Designing a nanobody against an unannotated actinomycete protein

The target is an unannotated protein from an Actinomycetes bacterium, possibly just one domain of it. The binding site spans a helix bearing both hydrophobic and acidic side chains, a neighbouring strand and the adjoining loops.

The target sequence is MLEKHYAPNCQVELVDSSQQALQRFDEISDQGLTAEIIDFQDDLEMYAKQLYARLRQADERKIHTVLAVMPSKGGLGDAIRDRLIKAAASN

The starting nanobody is EVQLVESGGGLVQPGGSLRLSCTASGMDITNQKSGWYRQAPGNQRELAATIDGGGNTRYADSVKGRFTISRDKNTVYLQMNSLKPEDTAVYYCHLRAWPSPHGVAGYWGQGTQVTVSS

The two are predicted to dock like this:
Amino acid sequence: MLEKHYAPNCQVELVDSSQQALQRFDEISDQGLTAEIIDFQDDLEMYAKQLYARLRQADERKIHTVLAVMPSKGGLGDAIRDRLIKAAASN
Amino acid sequence: EVQLVESGGGLVQPGGSLRLSCTASGMDITNQKSGWYRQAPGNQRELAATIDGGGNTRYADSVKGRFTISRDKNTVYLQMNSLKPEDTAVYYCHLRAWPSPHGVAGYWGQGTQVTVSS
């Protein structure tokens, strides 16, 4: 059976803010590597629904590093943070 | 899907000039960050010049005063003057863009060769 959740081959790096994400994006790009940012802090339901699809898309495009902006703790944010931490550890 | 197409590379003598162009299909880049990176044989890719959404530019020390980055609606340019053999490299266009409200993506062109030789 095909898995519903995708374990990424790309590096997943967790950041605490959109500003930190952009700074890290530029640093990675300056090394000649590819990066993408995912930031659903303003819509946690969408974050939960889109996270694995976005990681799969990044792998299909052979992105070196995905920078994921951590949502605030509490409620659905805790579940999303747990998924992100596991995704980052699996590389 | 955004595609970047570089042009303007070629063979030039030391002291000569070239103008590189990178056209982004499917996106207005006037408020996006874009730039030119280069990779000489045996080396890692390195920044040559960038221009951000606000028009602020940044240059590698090795090219300051000789290279000028600029852009219009969907094209970023690199004017390269006073070229030296050390500038020989494949030059890659890079775009940092917002393909959606929840993501930033990077795009690389396939590169254009610049060769500075007598």

Numbering runs sequentially along each chain, not by an antibody scheme. Every structure and outcome here comes from computer prediction, with nothing measured in the laboratory. Each round makes two changes to the template, meaning the best binder so far.

At the start, the binder's Lys33, Tyr37, Arg58, His94 and Arg96 face the target's helix, while His102 and Val104, in the CDR3 loop, make backbone hydrogen bonds along the strand and the loop beyond it.

What happens to affinity when Arg58Glu and Gly103Pro enter the binder? Arg58, in CDR2, forms a salt bridge with the target's Asp30, and Gly103, in CDR3, grazes its Ile37. Predicted affinity falls steeply, and no reliable pose emerges. Glutamate would face a like charge, and proline may distort the backbone between two hydrogen-bonded residues. Either could be responsible.

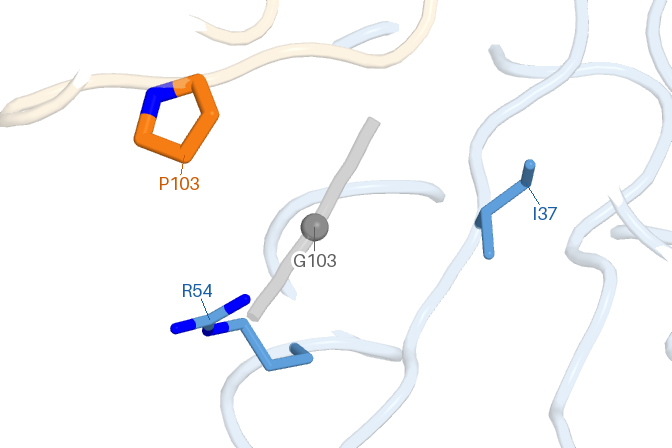
Gly103Pro is overlaid on the template's pose near the target's Ile37 and Arg54, with the old side chain gray, the new one orange and target residues blue. The close-ups each come from a single predicted structure, whose polar contacts are dashed; a bond that most other predictions lack is treated as absent in the text.

Do Ser100Glu and Gly106Asp, both in CDR3, disrupt association? Ser100 brushes the target's Arg54, and Gly106 lies lightly against its Phe25 and Ala35. Yes, predicted association is disrupted, and the binder's placement becomes uncertain. Aspartate may be hard to fit beside a hydrophobic ring, though its effect cannot be separated from the glutamate's.

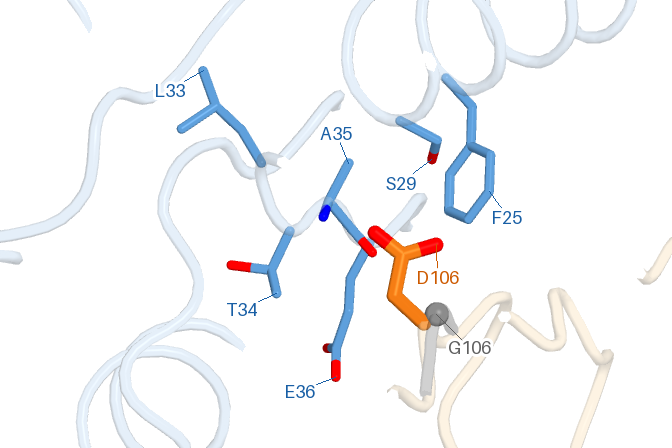
Gly106Asp is overlaid on the template's pose near the target's Phe25, Thr34 and Ala35.

Should we expect Val104His and Tyr107Gln to boost binding? Val104 rests on the target's Leu22, Phe25 and Ile37 and pairs with the Ile37 backbone, while Tyr107, further along CDR3, has no lasting contact. No, expect a decline, with no dependable pose. A larger, more polar ring probably suits this greasy patch less well than valine.

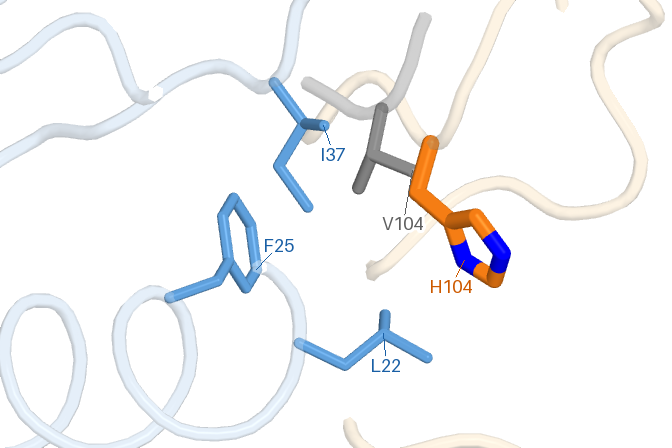
Val104His is shown with the target's Leu22, Phe25 and Ile37.

Would ordering Arg96Tyr with Ser100Arg give us a better binder? Arg96, in CDR3, lies across the target's Leu22 and Phe25 and forms a salt bridge with Asp26; Ser100 only skims Arg54. No, the prediction is a worse binder, without a settled pose. Tyrosine cannot replace the charge pairing, and the new arginine might be repelled by Arg54.

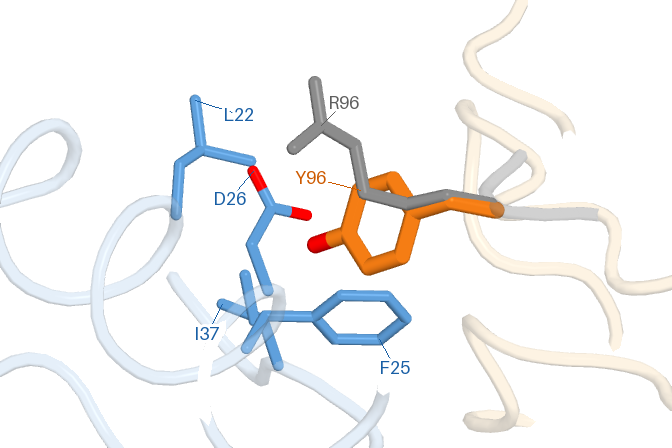
Arg96Tyr is overlaid on the template's pose beside the target's Leu22, Phe25, Asp26 and Ile37.

Does the binder hold on more tightly if Arg96Tyr comes with Gly103Glu? Arg96 again gives up its place by the target's Leu22, Phe25 and Asp26, and Gly103 its faint contact with Ile37. Seemingly not; the modelled grip loosens greatly, and the pose is unresolved. Two losses sharing Arg96Tyr cast suspicion on it, although neither isolates it.

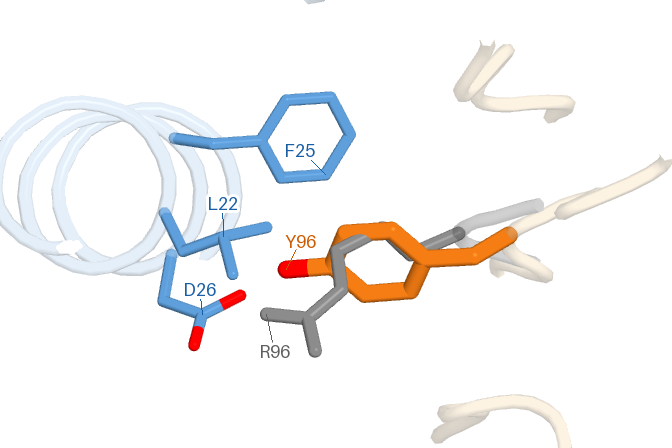
Arg96Tyr is overlaid on the template's pose against the target's Leu22, Phe25 and Asp26.

What happens to affinity with Arg58Leu and Gly103Asp? These replace the binder's salt bridge to the target's Asp30 and the glycine beside its Ile37. Computed affinity drops sharply, leaving no trustworthy pose. Removing a positive charge while adding a negative one plausibly hurts against so acidic a surface.

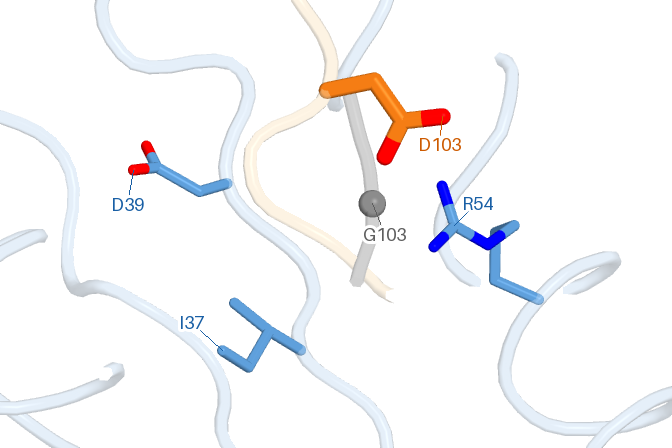
Gly103Asp is shown near the target's Ile37, Asp39 and Arg54.

Do Val104Tyr and Gly106Ser disrupt association? Val104 sits among the target's Leu22, Phe25 and Ile37, and Gly106 just reaches Phe25 and Ala35. Yes, predicted association is severely disrupted, and the binder finds no clear placement. Both side chains grow, so crowding near Phe25 is a reasonable guess.

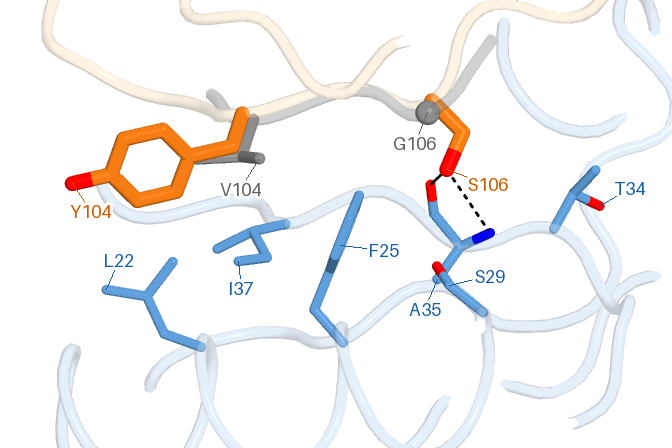
Val104Tyr and Gly106Ser are shown around the target's Leu22, Phe25, Ala35 and Ile37.

Should we expect Ser100Thr and Gly103Leu to boost binding? The old residues make only glancing contacts, with the target's Arg54 and Ile37 respectively. Yes, a large boost is predicted, and this pair becomes the template. Leu103 nestles against the target's Ile38 and Arg54, while Thr100 makes no stable contact. The binder's His102 also settles onto Asp39, though its Tyr37 leaves Ser29. Leucine probably covers hydrophobic surface that glycine left bare, but the two changes are not tested apart.

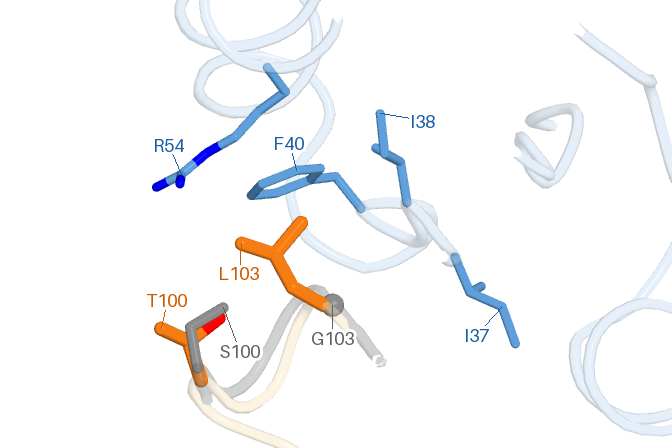
Gly103Leu and Ser100Thr are shown with the target's Ile37, Ile38, Phe40 and Arg54.

Would ordering Arg96Gln with Gly106Met improve on this template? Arg96 contacts the target's Leu22, Phe25 and Asp26, and Gly106 sits just off Phe25 and Ala35. No, the binder is predicted to be much worse, with no convincing pose. Glutamine lacks the charge to pair with Asp26, and methionine may need more room than exists.

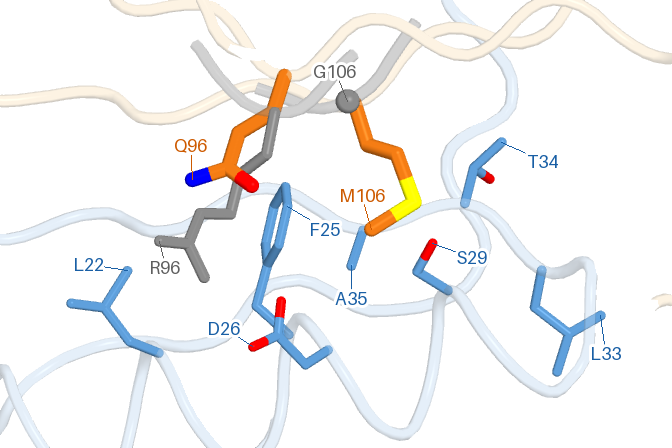
Gly106Met and Arg96Gln are shown near the target's Leu22, Phe25, Asp26 and Ala35.

Does a variant with Pro101Lys and Ala105Glu, both in CDR3, hold on more tightly? Pro101 has no consistent partner, and Ala105 lightly touches the target's Phe25, Ala35 and Glu36. Seemingly yes; the modelled grip tightens, and both changes are kept. Lys101 forms a salt bridge with the target's Asp42. Glu105 forms another with Arg61 and lies against Glu36, close to a like charge. The new pairings may outweigh that repulsion.

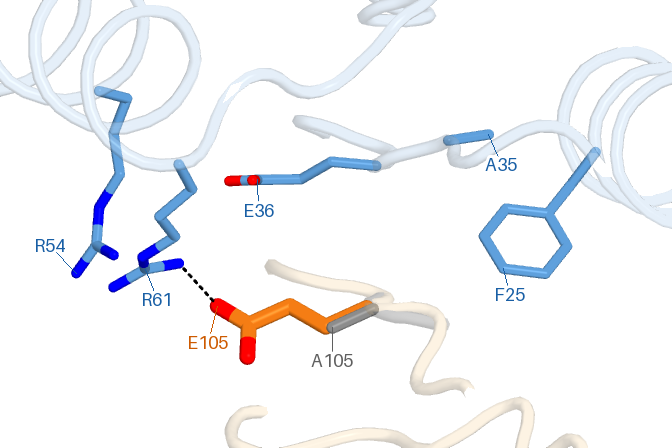
Ala105Glu is shown with the target's Glu36, Arg54 and Arg61.

What happens to affinity with Pro99Ile and Glu105Met? Pro99, in CDR3, makes no regular contact, while Glu105 sits between the target's Glu36 and Arg61. Predicted affinity rises greatly, giving a new template. Met105 keeps the packing on Glu36 but gives up the salt bridge, and the binder's Gly106 loses a backbone hydrogen bond it had acquired with Ala35. Relief of charge repulsion may explain the gain. Ile99 stays off the target, but could contribute through the loop's shape.

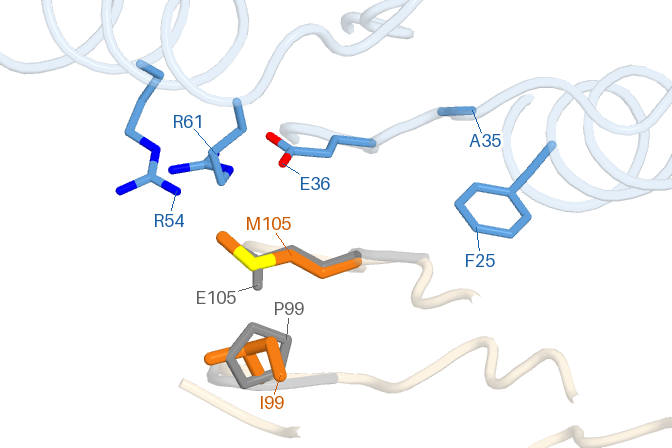
Glu105Met and Pro99Ile are shown with the target's Glu36, Arg54 and Arg61.

Do Lys33Pro and His102Leu disrupt association? Lys33, in CDR1, forms a salt bridge with the target's Asp26. His102 pairs with the Asp39 backbone, rests on Asp39 and Phe40, and now hydrogen-bonds to Asp42. Yes, computed association is badly disrupted, and no pose can be trusted. Both changes remove polar partners of aspartates, which probably leaves those charges poorly satisfied.

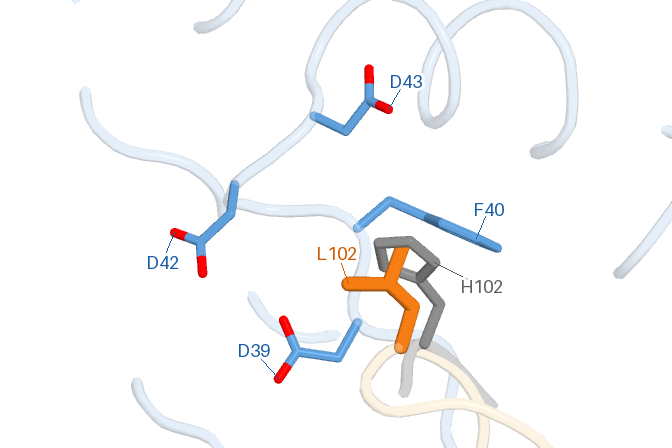
His102Leu is shown among the target's Asp39, Phe40, Asp42 and Asp43.

Should we expect Lys33Ile and Arg96Trp to boost binding? Both old residues form salt bridges with the target's Asp26, and Arg96 also covers Leu22 and Phe25. No, expect a steep decline, with the placement left in doubt. Asp26 loses both positive partners, and extra hydrophobic bulk apparently cannot compensate.

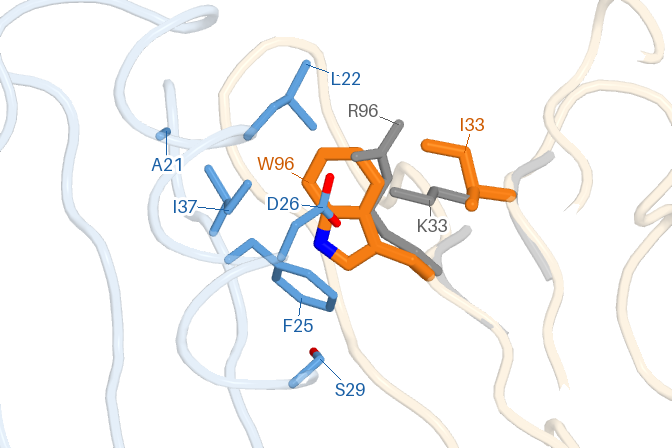
Arg96Trp and Lys33Ile are overlaid on the template's pose by the target's Leu22, Phe25 and Asp26.

Would ordering Trp98Arg with Met105Arg give us a better binder? In the template, Trp98 of CDR3 leans on the target's Leu22, and Met105 on its Glu36. No, the prediction is a roughly equivalent binder, so the template stays. Arg98 loses contact. Arg105 forms a salt bridge with the target's Glu36 and a hydrogen bond with Gln57, but approaches the positive Arg54 and Arg61. The binder's Glu1 pairs with Arg61, and its Gly106 regains the bond to Ala35. Attraction and repulsion may cancel in this patch of mixed charge.

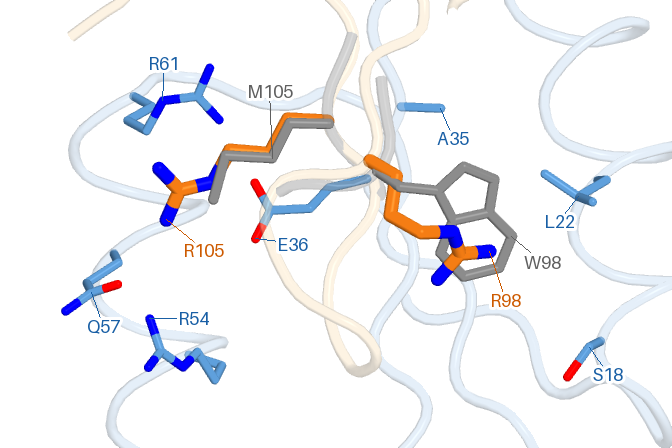
Met105Arg and Trp98Arg are shown with the target's Leu22, Glu36, Arg54, Gln57 and Arg61.

Does the binder hold on more tightly with Thr57Leu and Trp98Arg? Thr57, in CDR2, has no persistent contact, and Trp98 touches the target's Leu22. Seemingly not; the modelled grip stays similar, and neither change is kept. Neither new side chain engages the target, though Gly106 again bonds to Ala35. Two level results suggest that the tryptophan's contact is dispensable.

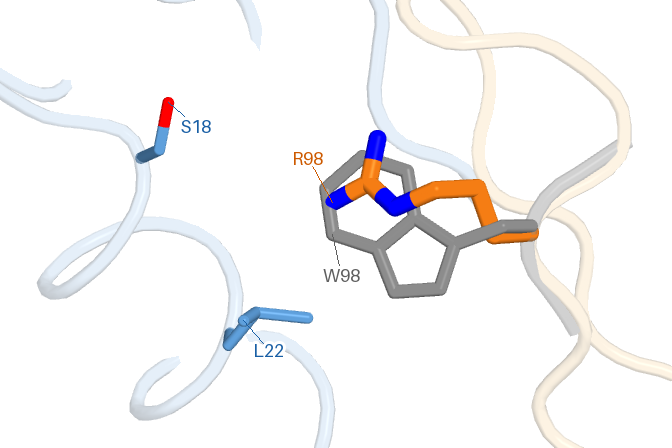
Trp98Arg is shown near the target's Ser18 and Leu22.

What happens to affinity with Arg96Asn and His102Ala? Arg96 engages the target's Leu22, Phe25 and Asp26, and His102 its Asp39, Phe40 and Asp42. Predicted affinity falls a long way. Asn96 retains only Phe25. Ala102 keeps the backbone bond to Asp39 and the contact with Phe40, but not the bond to Asp42, and the binder's Lys101 loses its salt bridge there too. Although Gly106 bonds to Ala35, backbone pairing appears unable to make up for the missing side-chain interactions.

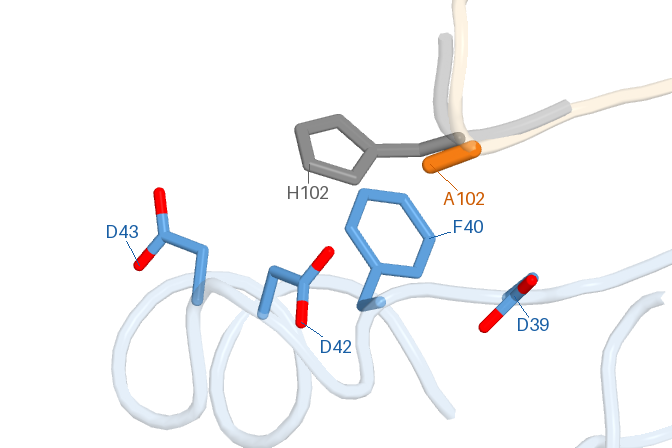
His102Ala is shown beside the target's Asp39, Phe40, Asp42 and Asp43.

Do Leu103Phe and Met105Pro disrupt association? Leu103 now lies against the target's Ile38, Phe40 and Arg54, and Met105 against Glu36. Yes, predicted association weakens. Phe103 keeps Ile38 and Arg54 but trades Phe40 for Glu36, and Pro105 only skims the surface. The binder's Val104 slips off Phe25, even as Gly106 bonds to Ala35. The two rings probably spoil the loop's fit along the strand.

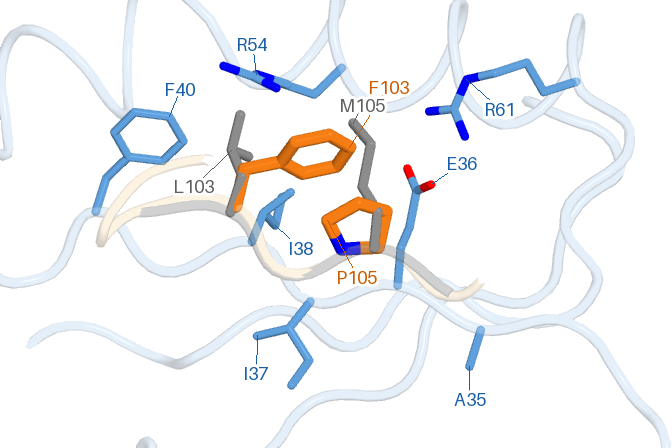
Leu103Phe and Met105Pro are shown with the target's Glu36, Ile38, Phe40 and Arg54.

Should we expect Leu103Asp and Met105Ile to boost binding? Leu103 again starts on the target's Ile38, Phe40 and Arg54, and Met105 on Glu36. No, expect a decline. Asp103 gains a salt bridge with Arg54, but abandons Ile38 and Phe40 and sits near the negative Glu36. Ile105 still touches Glu36, and Gly106 bonds to Ala35. Hydrophobic packing at 103 seems worth more than the salt bridge.

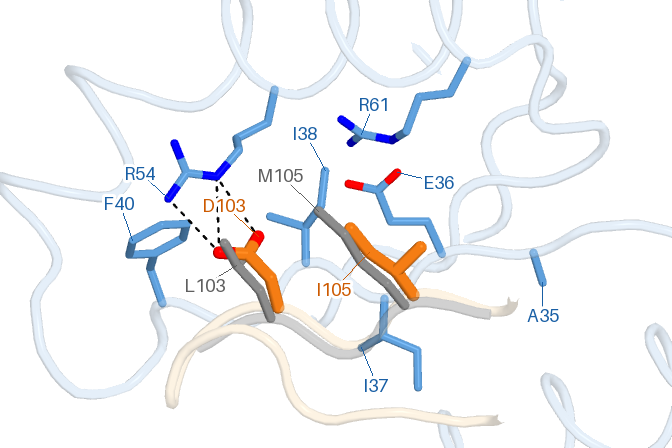
Leu103Asp and Met105Ile are shown with the target's Glu36, Ile38, Phe40 and Arg54.

Would ordering His102Ile with Gly106Leu give us a better binder? His102 holds the target's Asp39, Phe40 and Asp42, while Gly106 hardly meets Phe25 and Ala35. No, a far worse binder is predicted, with no credible pose. Isoleucine's side chain cannot hydrogen-bond to Asp42, and leucine may crowd the space by Phe25.

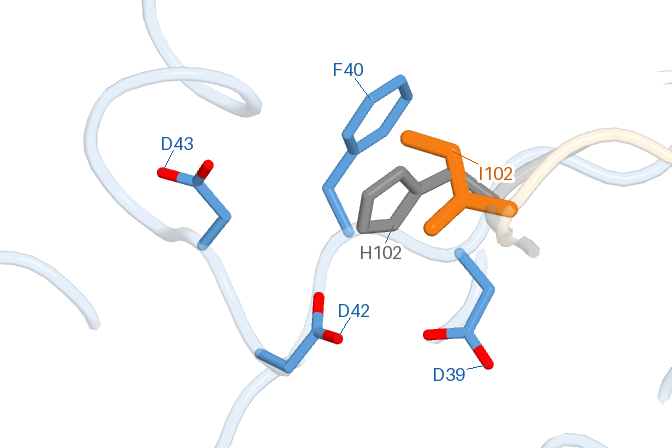
His102Ile is overlaid on the template's pose near the target's Asp39, Phe40, Asp42 and Asp43.

The best design is therefore the template from round eleven, carrying Pro99Ile, Ser100Thr, Pro101Lys, Gly103Leu and Ala105Met. It is predicted to bind far better than the start, and its interface is modelled with confidence.

Its sequence is EVQLVESGGGLVQPGGSLRLSCTASGMDITNQKSGWYRQAPGNQRELAATIDGGGNTRYADSVKGRFTISRDKNTVYLQMNSLKPEDTAVYYCHLRAWITKHLVMGYWGQGTQVTVSS

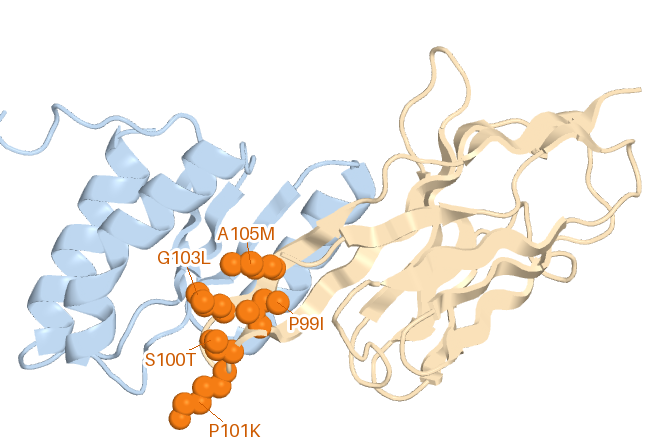
The final complex shows the target in pale blue and the binder in pale orange, with side chains that differ from the start as orange spheres.

What does this target want from a binder? The predictions favor positive side chains at binder positions 33 and 96 to meet the target's Asp26, with arginine at 96 also covering Leu22 and Phe25. They favor lysine at 101 and histidine at 102 facing Asp42, and backbone pairing from 102 and 104 to Asp39 and Ile37. Between helix and strand, they favor compact hydrophobic valine at 104; beside it, leucine at 103 covers Ile38, Phe40 and Arg54. At 105, methionine against Glu36 serves well and arginine about equally, while position 98 seems tolerant.

The predictions argue against acids or proline at 103, larger rings at 104, any side chain at 106, and stripping away the partners of the target's aspartates, including the binder's Arg58. Because every change comes paired with another, these preferences are inferences, firmest where several rounds agree.